Designing an antibody Fv against bacterial enoyl-CoA hydratase

The target, a bacterial enoyl-CoA hydratase: MALPAVGASASLDKTITEQDIELFGQVSLDKNPVHFDEAYAKNTRFGGRIAHGMISAGLISAVIGTQVPGPGSIYLSQSLKFRAPVRIGDTVTATVTVTAVREDKPIVTLETVAKNQAGEVLVTGEAVILVDG

The starting Fv, numbered sequentially along each chain: VH: QVQLVESGPALVKPTQTLTLTCSFSGFSLSDPSLGVSWIRQPPGKALEWLALIEANDEKHYSSSLKTRLTISKDTSKSQVVLTMTNMDPVDTATYYCARVLFSKYRFGAYLDLWGRGTLVTVSS VL: QPVLTQPPSASGTPGQRVTISCSGSSSDDDDDDISWYQQVPGTAPKLLIYGDDKRPSGVPDRFSGSKSATSASLAISGLQSEDEADYYCAAHDPISDNEFVFGGGTKLTVL

Predicted complex (target, then binder):
Amino acid sequence: MALPAVGASASLDKTITEQDIELFGQVSLDKNPVHFDEAYAKNTRFGGRIAHGMISAGLISAVIGTQVPGPGSIYLSQSLKFRAPVRIGDTVTATVTVTAVREDKPIVTLETVAKNQAGEVLVTGEAVILVDG
Amino acid sequence: QVQLVESGPALVKPTQTLTLTCSFSGFSLSDPSLGVSWIRQPPGKALEWLALIEANDEKHYSSSLKTRLTISKDTSKSQVVLTMTNMDPVDTATYYCARVLFSKYRFGAYLDLWGRGTLVTVSS
Amino acid sequence: QPVLTQPPSASGTPGQRVTISCSGSSSDDDDDDISWYQQVPGTAPKLLIYGDDKRPSGVPDRFSGSKSATSASLAISGLQSEDEADYYCAAHDPISDNEFVFGGGTKLTVL
Repeated sequence: MALPAVGASASLDKTITEQDIELFGQVSLDKNPVHFDEAYAKNTRFGGRIAHGMISAGLISAVIGTQVPGPGSIYLSQSLKFRAPVRIGDTVTATVTVTAVREDKPIVTLETVAKNQAGEVLVTGEAVILVDG
Repeated sequence: QVQLVESGPALVKPTQTLTLTCSFSGFSLSDPSLGVSWIRQPPGKALEWLALIEANDEKHYSSSLKTRLTISKDTSKSQVVLTMTNMDPVDTATYYCARVLFSKYRFGAYLDLWGRGTLVTVSS
Repeated sequence: QPVLTQPPSASGTPGQRVTISCSGSSSDDDDDDISWYQQVPGTAPKLLIYGDDKRPSGVPDRFSGSKSATSASLAISGLQSEDEADYYCAAHDPISDNEFVFGGGTKLTVL
């Protein structure tokens, strides 16, 4: 199976719902009231509830695992820098782009980014992936 | 109307401690989206960021000056105070306080309103 | 901690478009939130642009900001004599050692 070429890219879109936040809170145990309690969140600098930033990282993982490199991808590392909050109703586009492929091992480096429907950057980062078989 | 006014001594001798007060009106540091920052400008030179205090009392200092700086606030008096120790003639500058506004749309901030500044001369 | 580099001067004639650049020397400039300030000689700085490209109320639309992967820019179209001032970019990054960093400033002359 061929490794992806440098410059190979893939994306997916997801509109974030209240149910997504509920489910992520259940699976992650992240019950921070900024994600669930509107009265609490209104008194923060955000002025209202925000989604878990890690949901966007999950979408990046989905692109990697299902598209580029796709099935057989094994995460070795992922860096994340959170740039903007995600709100209920936002559409998040996760995009990954291959920046390097090692000559000696099936190890792929990708630039990873998520943006909202207005083009605002939500999270940036880098993934290092071992492509298994 | 939102205003910030700097006050403090116009003349300070070398080695003394400078204390500057920013008195503001038209907003409150009970608002979690706001803060106050101090910036200085030596005559004819560029702006230099000094310190910032957030509504939640988080404090941030210029890395090169942090051992000499202390920032504090009194929310009930609408004041922010900067203390700078061991003054030297190179510290001669106009000192500004400015309101910090933290964006709801990005993890970022900017200085949306500035005081008129106060000139502090450090001389024997 | 990035050093923000601006040209020390710029010039134009009335009606022209002038661009002032701002670039960092360390990590990716795309990671920083950029704002721009105008300082007319003898006065306090005034916010012109925040969030890379957003204009506060009361700032004319002939002032615009943009940011690329390598630098940020302030553009002034329809240049007017009252635009003669010093212009500073600033980066905000709460992770860095210095939460705010200013550029060295650009003196704009209207010829």

Every structure and every effect on binding described here is a computational prediction, not a measurement.

Round 1. Problem: Heavy Lys104 makes a backbone hydrogen bond to target Arg87. What does heavy K104E do to the starting design, our baseline? Solution: Predicted affinity decreases sharply, and no reliable pose emerges. A backbone bond need not depend on the side chain, so the reversed charge may be the cause.

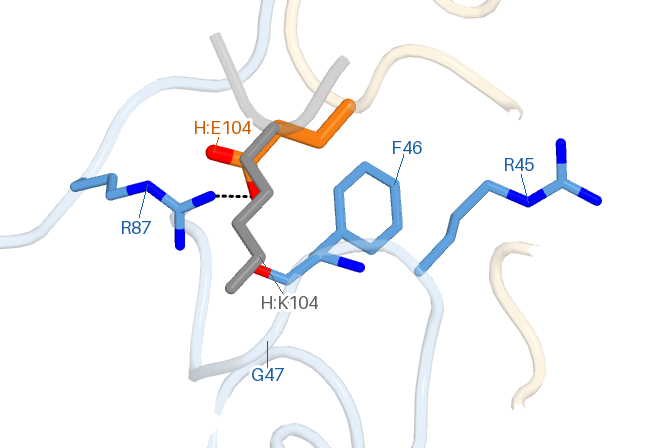
Heavy K104E, with the old side chain gray, the new one orange, and target Arg45, Phe46, Gly47 and Arg87 blue. Each close-up shows one of several predicted models, with close polar atoms joined by dashes; the text counts only contacts that most of the models share.

Round 2. Problem: Light Asp30 hydrogen-bonds through its backbone to target Arg83. Does removing its side chain with D30G matter? Solution: Predicted affinity is about the same, and the baseline stays. Gly30 only grazes target Arg83, suggesting that the aspartate contributes little.

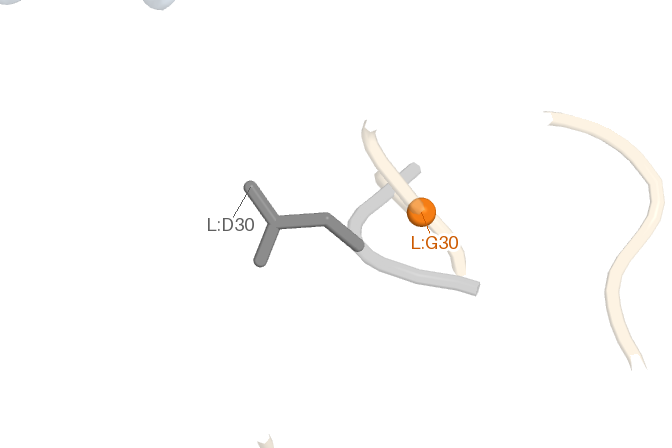
Light D30G, with the old binder overlaid on the new pose and no target residue near enough to draw.

Round 3. Problem: Heavy Phe102 rests against target Arg45. How does F102L fare? Solution: It is far inferior by the score, and its placement is uncertain. Leucine is still hydrophobic but lacks the flat ring that probably suits arginine's planar guanidinium group.

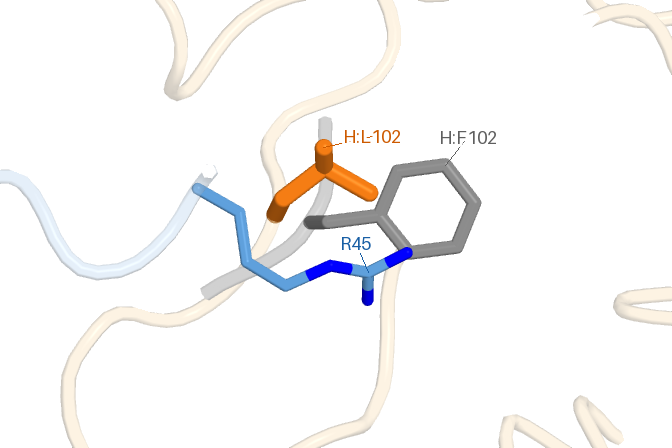
Heavy F102L beside target Arg45.

Round 4. Problem: Heavy Phe102 contacts target Arg45, heavy Tyr105 brushes target Ala84 and Pro85, and light Lys54 forms a salt bridge with target Glu120. What follows from heavy F102I/Y105Q with light K54N? Solution: Predicted affinity is much lower, with no dependable complex. Losing a ring or the charge pair could explain it, but their effects cannot be separated here.

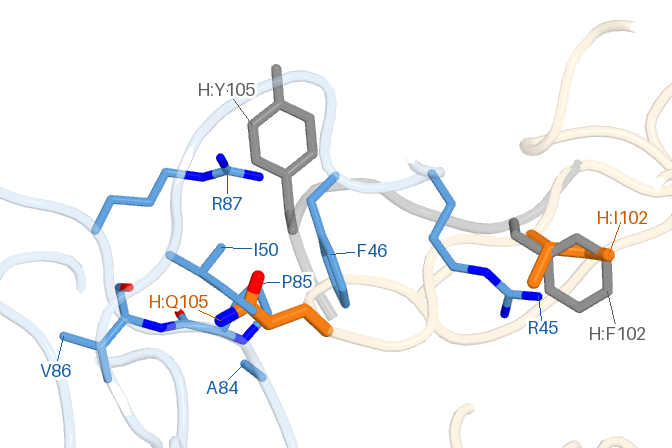
Heavy F102I/Y105Q overlaid on the earlier pose, near target Arg45, Phe46, Ala84 and Pro85.

Round 5. Problem: Heavy Ser33 and Phe102 touch target Arg45. Light Asp31 lies against target Lys81 and Arg83, holding the latter by a salt bridge and a backbone hydrogen bond. What about heavy S33N/F102L with light D31E? Solution: The predicted effect is strongly negative, and the contacts are unresolved. Heavy F102L was damaging alone and may suffice to explain this.

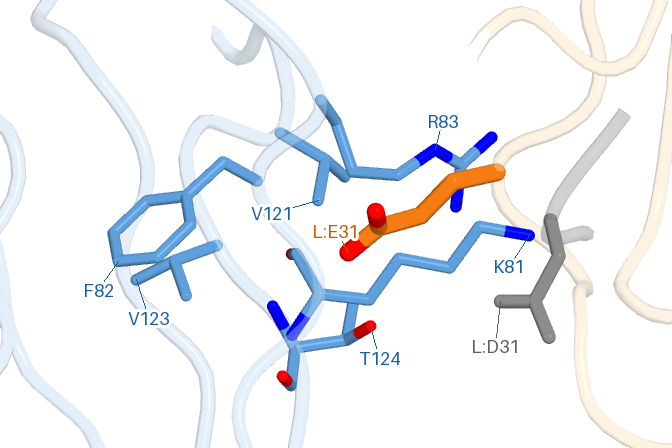
Light D31E overlaid on the earlier pose, near target Lys81, Phe82 and Arg83.

Round 6. Problem: Heavy Glu54 forms a salt bridge with target Arg45. What happens with E54K? Solution: Predicted affinity decreases greatly, leaving no trustworthy pose. Lysine probably turns attraction to the arginine into repulsion.

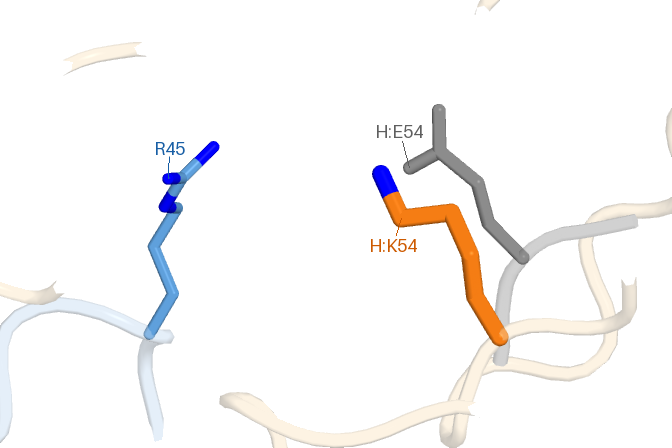
Heavy E54K next to target Arg45.

Round 7. Problem: Light Lys54 pairs with target Glu120. How does a neutral aromatic, K54Y, compare? Solution: The variant is far inferior by the score. It cannot be placed with confidence, plausibly because tyrosine cannot supply the salt bridge.

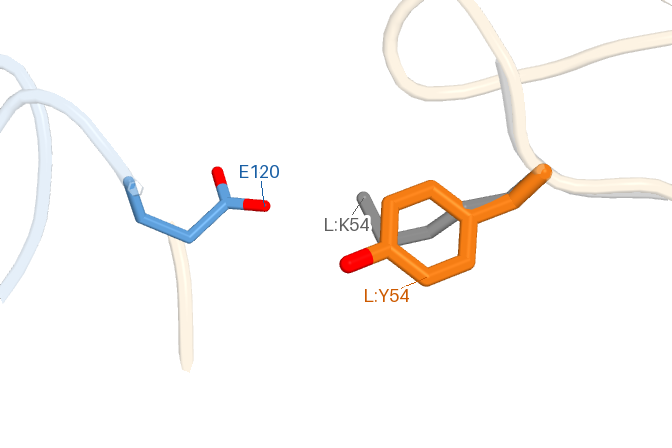
Light K54Y overlaid on the earlier pose, with target Glu120.

Round 8. Problem: Heavy Glu54 pairs with target Arg45, heavy Leu101 has no consistent contact, and light Ile95 skims target Lys81. What does heavy E54W/L101K with light I95S do? Solution: Predicted affinity increases, and this becomes the baseline. Heavy Trp54 lies against target Arg45, which gains a salt bridge from heavy Glu58, while heavy Phe102 now also reaches target Phe46. Heavy Lys101 and light Ser95 make no lasting contact. Giving the arginine both a ring and an acid may help, though no single change can take the credit.

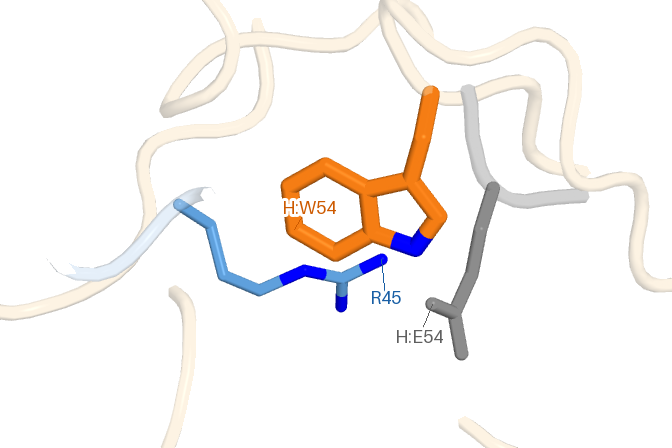
Heavy E54W with target Arg45.

Round 9. Problem: Heavy Phe107 nestles against target Phe46 and Phe82 through Pro85, sharing a backbone hydrogen bond with Arg83. Heavy Arg106 sits near that like-charged arginine, heavy Tyr105 grazes target Ala84, Pro85 and Glu120, and light Lys54 pairs with that glutamate. What comes of heavy Y105S/R106L/F107L with light K54Y? Solution: Predicted affinity is far lower, without a credible pose. Light K54Y was already costly alone, and losing the heavy Phe107 ring may add to the damage.

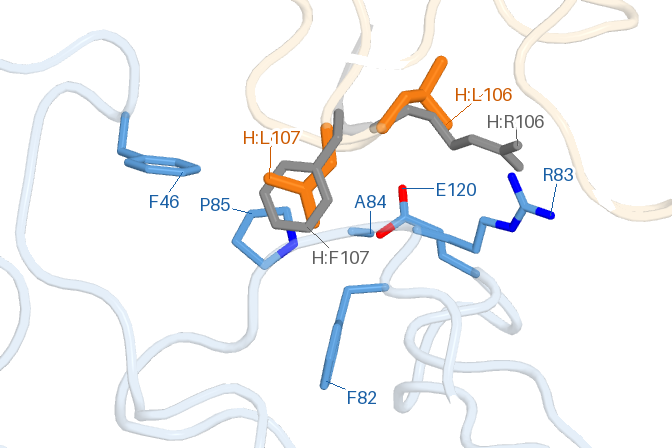
Heavy R106L/F107L with target Phe46, Phe82 through Pro85, and Glu120.

Round 10. Problem: Light Lys54 still bridges to target Glu120. What is the effect of K54E? Solution: The predicted effect is large and negative. Light Glu54 finds no stable partner, light Asp31 stops packing against target Lys81, and heavy Arg106 is no longer close to target Arg83. As with tyrosine, the missing positive charge is the likely cause, perhaps compounded by repulsion.

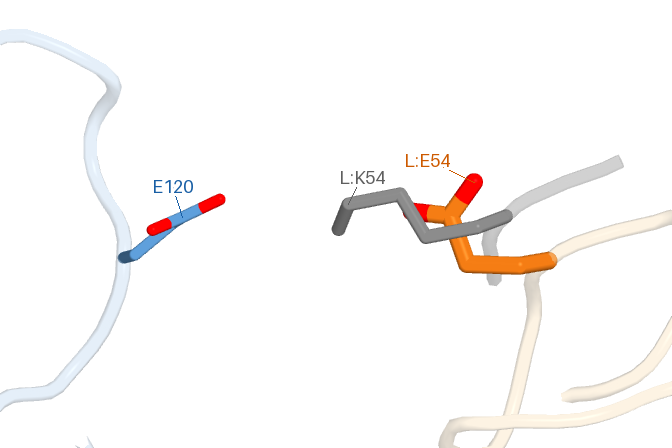
Light K54E and target Glu120.

Round 11. Problem: Light Pro56, in CDR-L2, has no regular contact with the target. Does P56A make a difference? Solution: Predicted affinity is essentially unchanged, so the baseline keeps proline. Alanine also stays off the target, which probably explains the indifference.

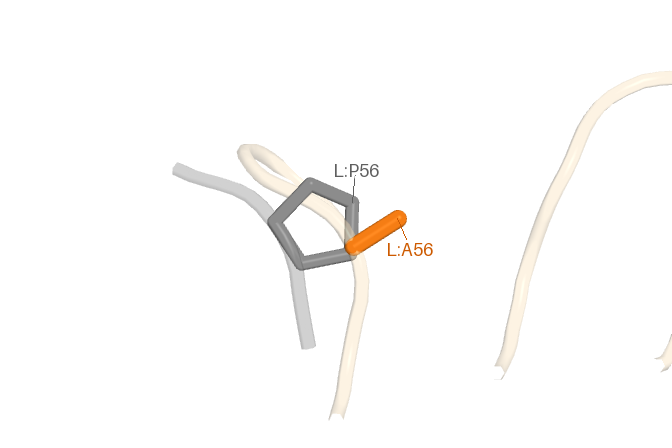
Light P56A, with no target residue close enough to show.

Round 12. Problem: Heavy Tyr105 lightly touches target Ala84, Pro85 and Glu120. How does Y105I fare? Solution: It is superior by the score and is carried forward. Ile105 brushes the same residues, and light Asp31 loses its packing against target Arg83. These contacts do not explain the gain.

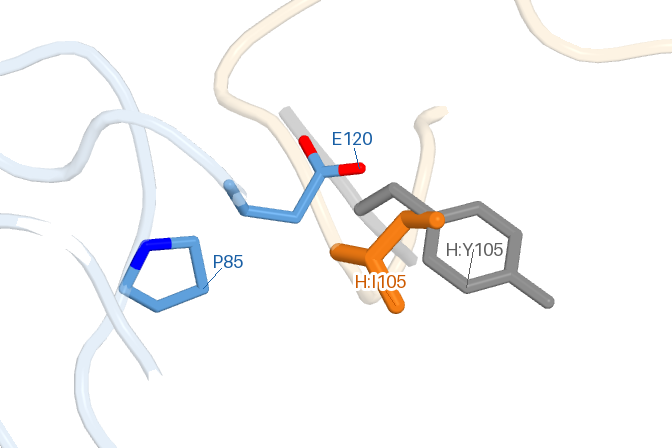
Heavy Y105I near target Pro85 and Glu120.

Round 13. Problem: Heavy Ser33 touches target Arg45, heavy Phe102 meets target Arg45 and Phe46, and heavy His60 and Gly108 lack persistent contacts. What does heavy S33T/H60S/F102Y/G108S bring? Solution: Predicted affinity is higher, and all four changes join the baseline. Thr33 and Tyr102 keep their predecessors' contacts, while neither new serine engages the target. Heavy Arg106 now packs against target Arg83 and hydrogen-bonds to the backbone of target Val121, and light Asp31 regains its packing on Arg83. CDR-H3 may be better seated, but which change is responsible is unknown.

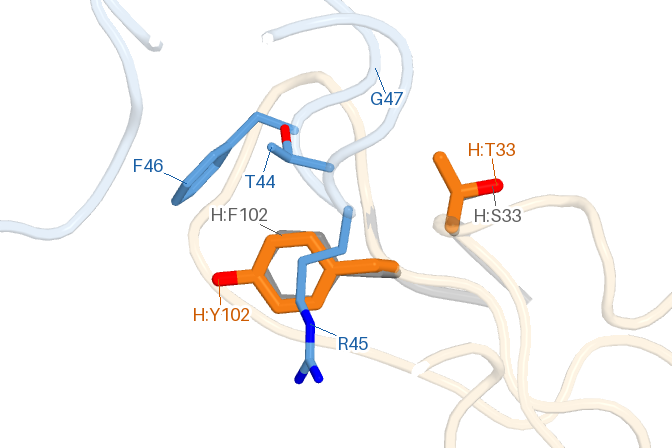
Heavy S33T/F102Y with target Thr44, Arg45, Phe46 and Gly47.

Round 14. Problem: Heavy Pro32 contacts target Asn43 and Thr44, and heavy Trp54 meets target Arg45. Heavy Arg106 engages target Arg83, Glu120 and Val121, while heavy Phe107 covers target Phe46 and Phe82 through Pro85. What results from heavy P32H/W54L/R106Q/F107E? Solution: Predicted affinity decreases steeply, and the pose is uncertain. Removing two rings and the salt bridge to target Glu120, and putting an acid on a largely nonpolar patch, could all contribute.

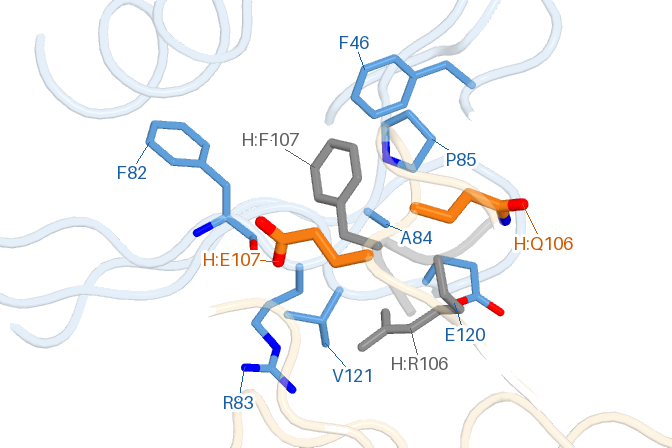
Heavy R106Q/F107E overlaid on the earlier pose, with target Phe46, Phe82 through Pro85, Glu120 and Val121.

Round 15. Problem: Heavy Tyr102 leans on target Arg45 and Phe46. What happens when Y102D puts an acid there? Solution: The design is far inferior by the score, with no convincing placement. Together with the leucine result, this suggests that the site needs an aromatic ring, which a complementary charge cannot replace.

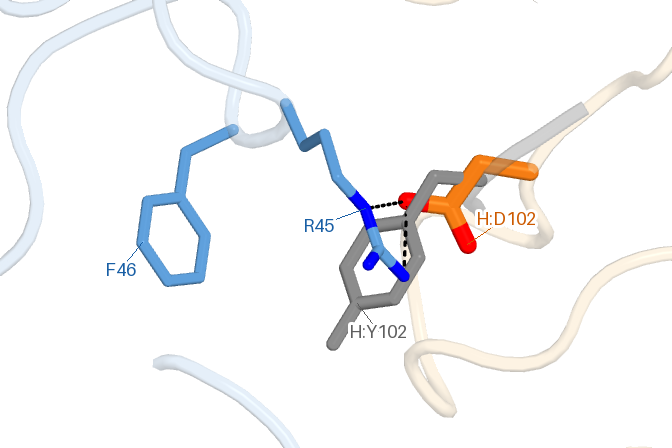
Heavy Y102D beside target Arg45 and Phe46.

Round 16. Problem: Heavy Lys104 bonds through its backbone to target Arg87, heavy Phe107 sits on target Phe46 and Phe82 through Pro85, and light Asp33 has no sustained contact. What about heavy K104T/F107I with light D33I? Solution: Predicted affinity is much lower, and no reliable complex forms. Branched isoleucine may fit the phenylalanine's site poorly, although either other change could be responsible.

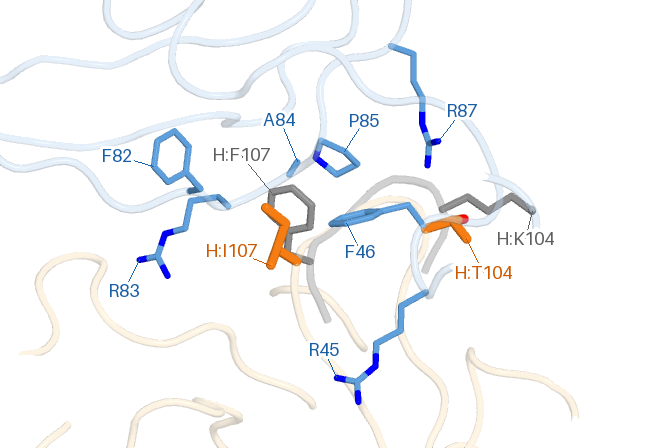
Heavy K104T/F107I with target Arg45, Phe46, Phe82 through Pro85, and Arg87.

Round 17. Problem: Light Asp33 makes no consistent target contact. What does D33S do alone? Solution: The predicted effect is strongly negative. Ser33 likewise has no steady partner. Light Asp30 gains a backbone hydrogen bond to target Arg83, but heavy Arg106 loses its packing there and its bond to target Val121. The aspartate may therefore act indirectly, helping to position heavy Arg106.

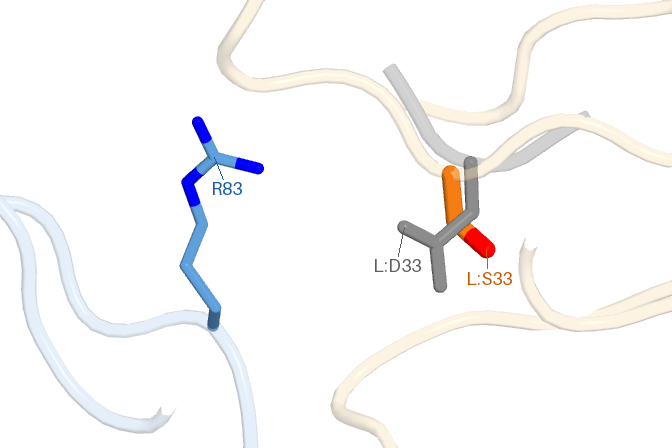
Light D33S with target Arg83.

The best design is the baseline from round 13, carrying heavy S33T/E54W/H60S/L101K/F102Y/Y105I/G108S and light I95S. Its predicted affinity is far higher than the starting design's, and its interface is modelled with moderate confidence.

Its sequence: VH: QVQLVESGPALVKPTQTLTLTCSFSGFSLSDPTLGVSWIRQPPGKALEWLALIWANDEKSYSSSLKTRLTISKDTSKSQVVLTMTNMDPVDTATYYCARVKYSKIRFSAYLDLWGRGTLVTVSS VL: QPVLTQPPSASGTPGQRVTISCSGSSSDDDDDDISWYQQVPGTAPKLLIYGDDKRPSGVPDRFSGSKSATSASLAISGLQSEDEADYYCAAHDPSSDNEFVFGGGTKLTVL

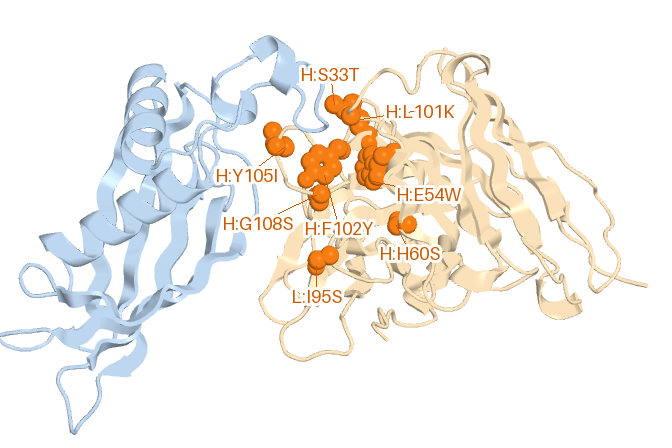
The whole final complex, with the target pale blue, the binder pale orange, and side chains that differ from the start as orange spheres.

The predictions favor a binder that surrounds target Arg45 with rings and an acid: phenylalanine or tyrosine at heavy 102, tryptophan at heavy 54 and glutamate at heavy 58, with heavy Pro32 and Thr33 on the same target loop. They also favor keeping heavy Phe107 against target Phe46 and Phe82 through Pro85, though neither it nor heavy Trp54 is tested alone. Nearby, they favor matched charges, with light Lys54 and heavy Arg106 facing target Glu120, and light Asp31 facing target Lys81 and Arg83.

The changes to avoid, by these predictions, are a nonaromatic residue at heavy 102, lysine at heavy 54, glutamate at heavy 104 and loss of the positive charge at light 54. Light Asp33 also appears worth keeping, even without a steady target contact of its own.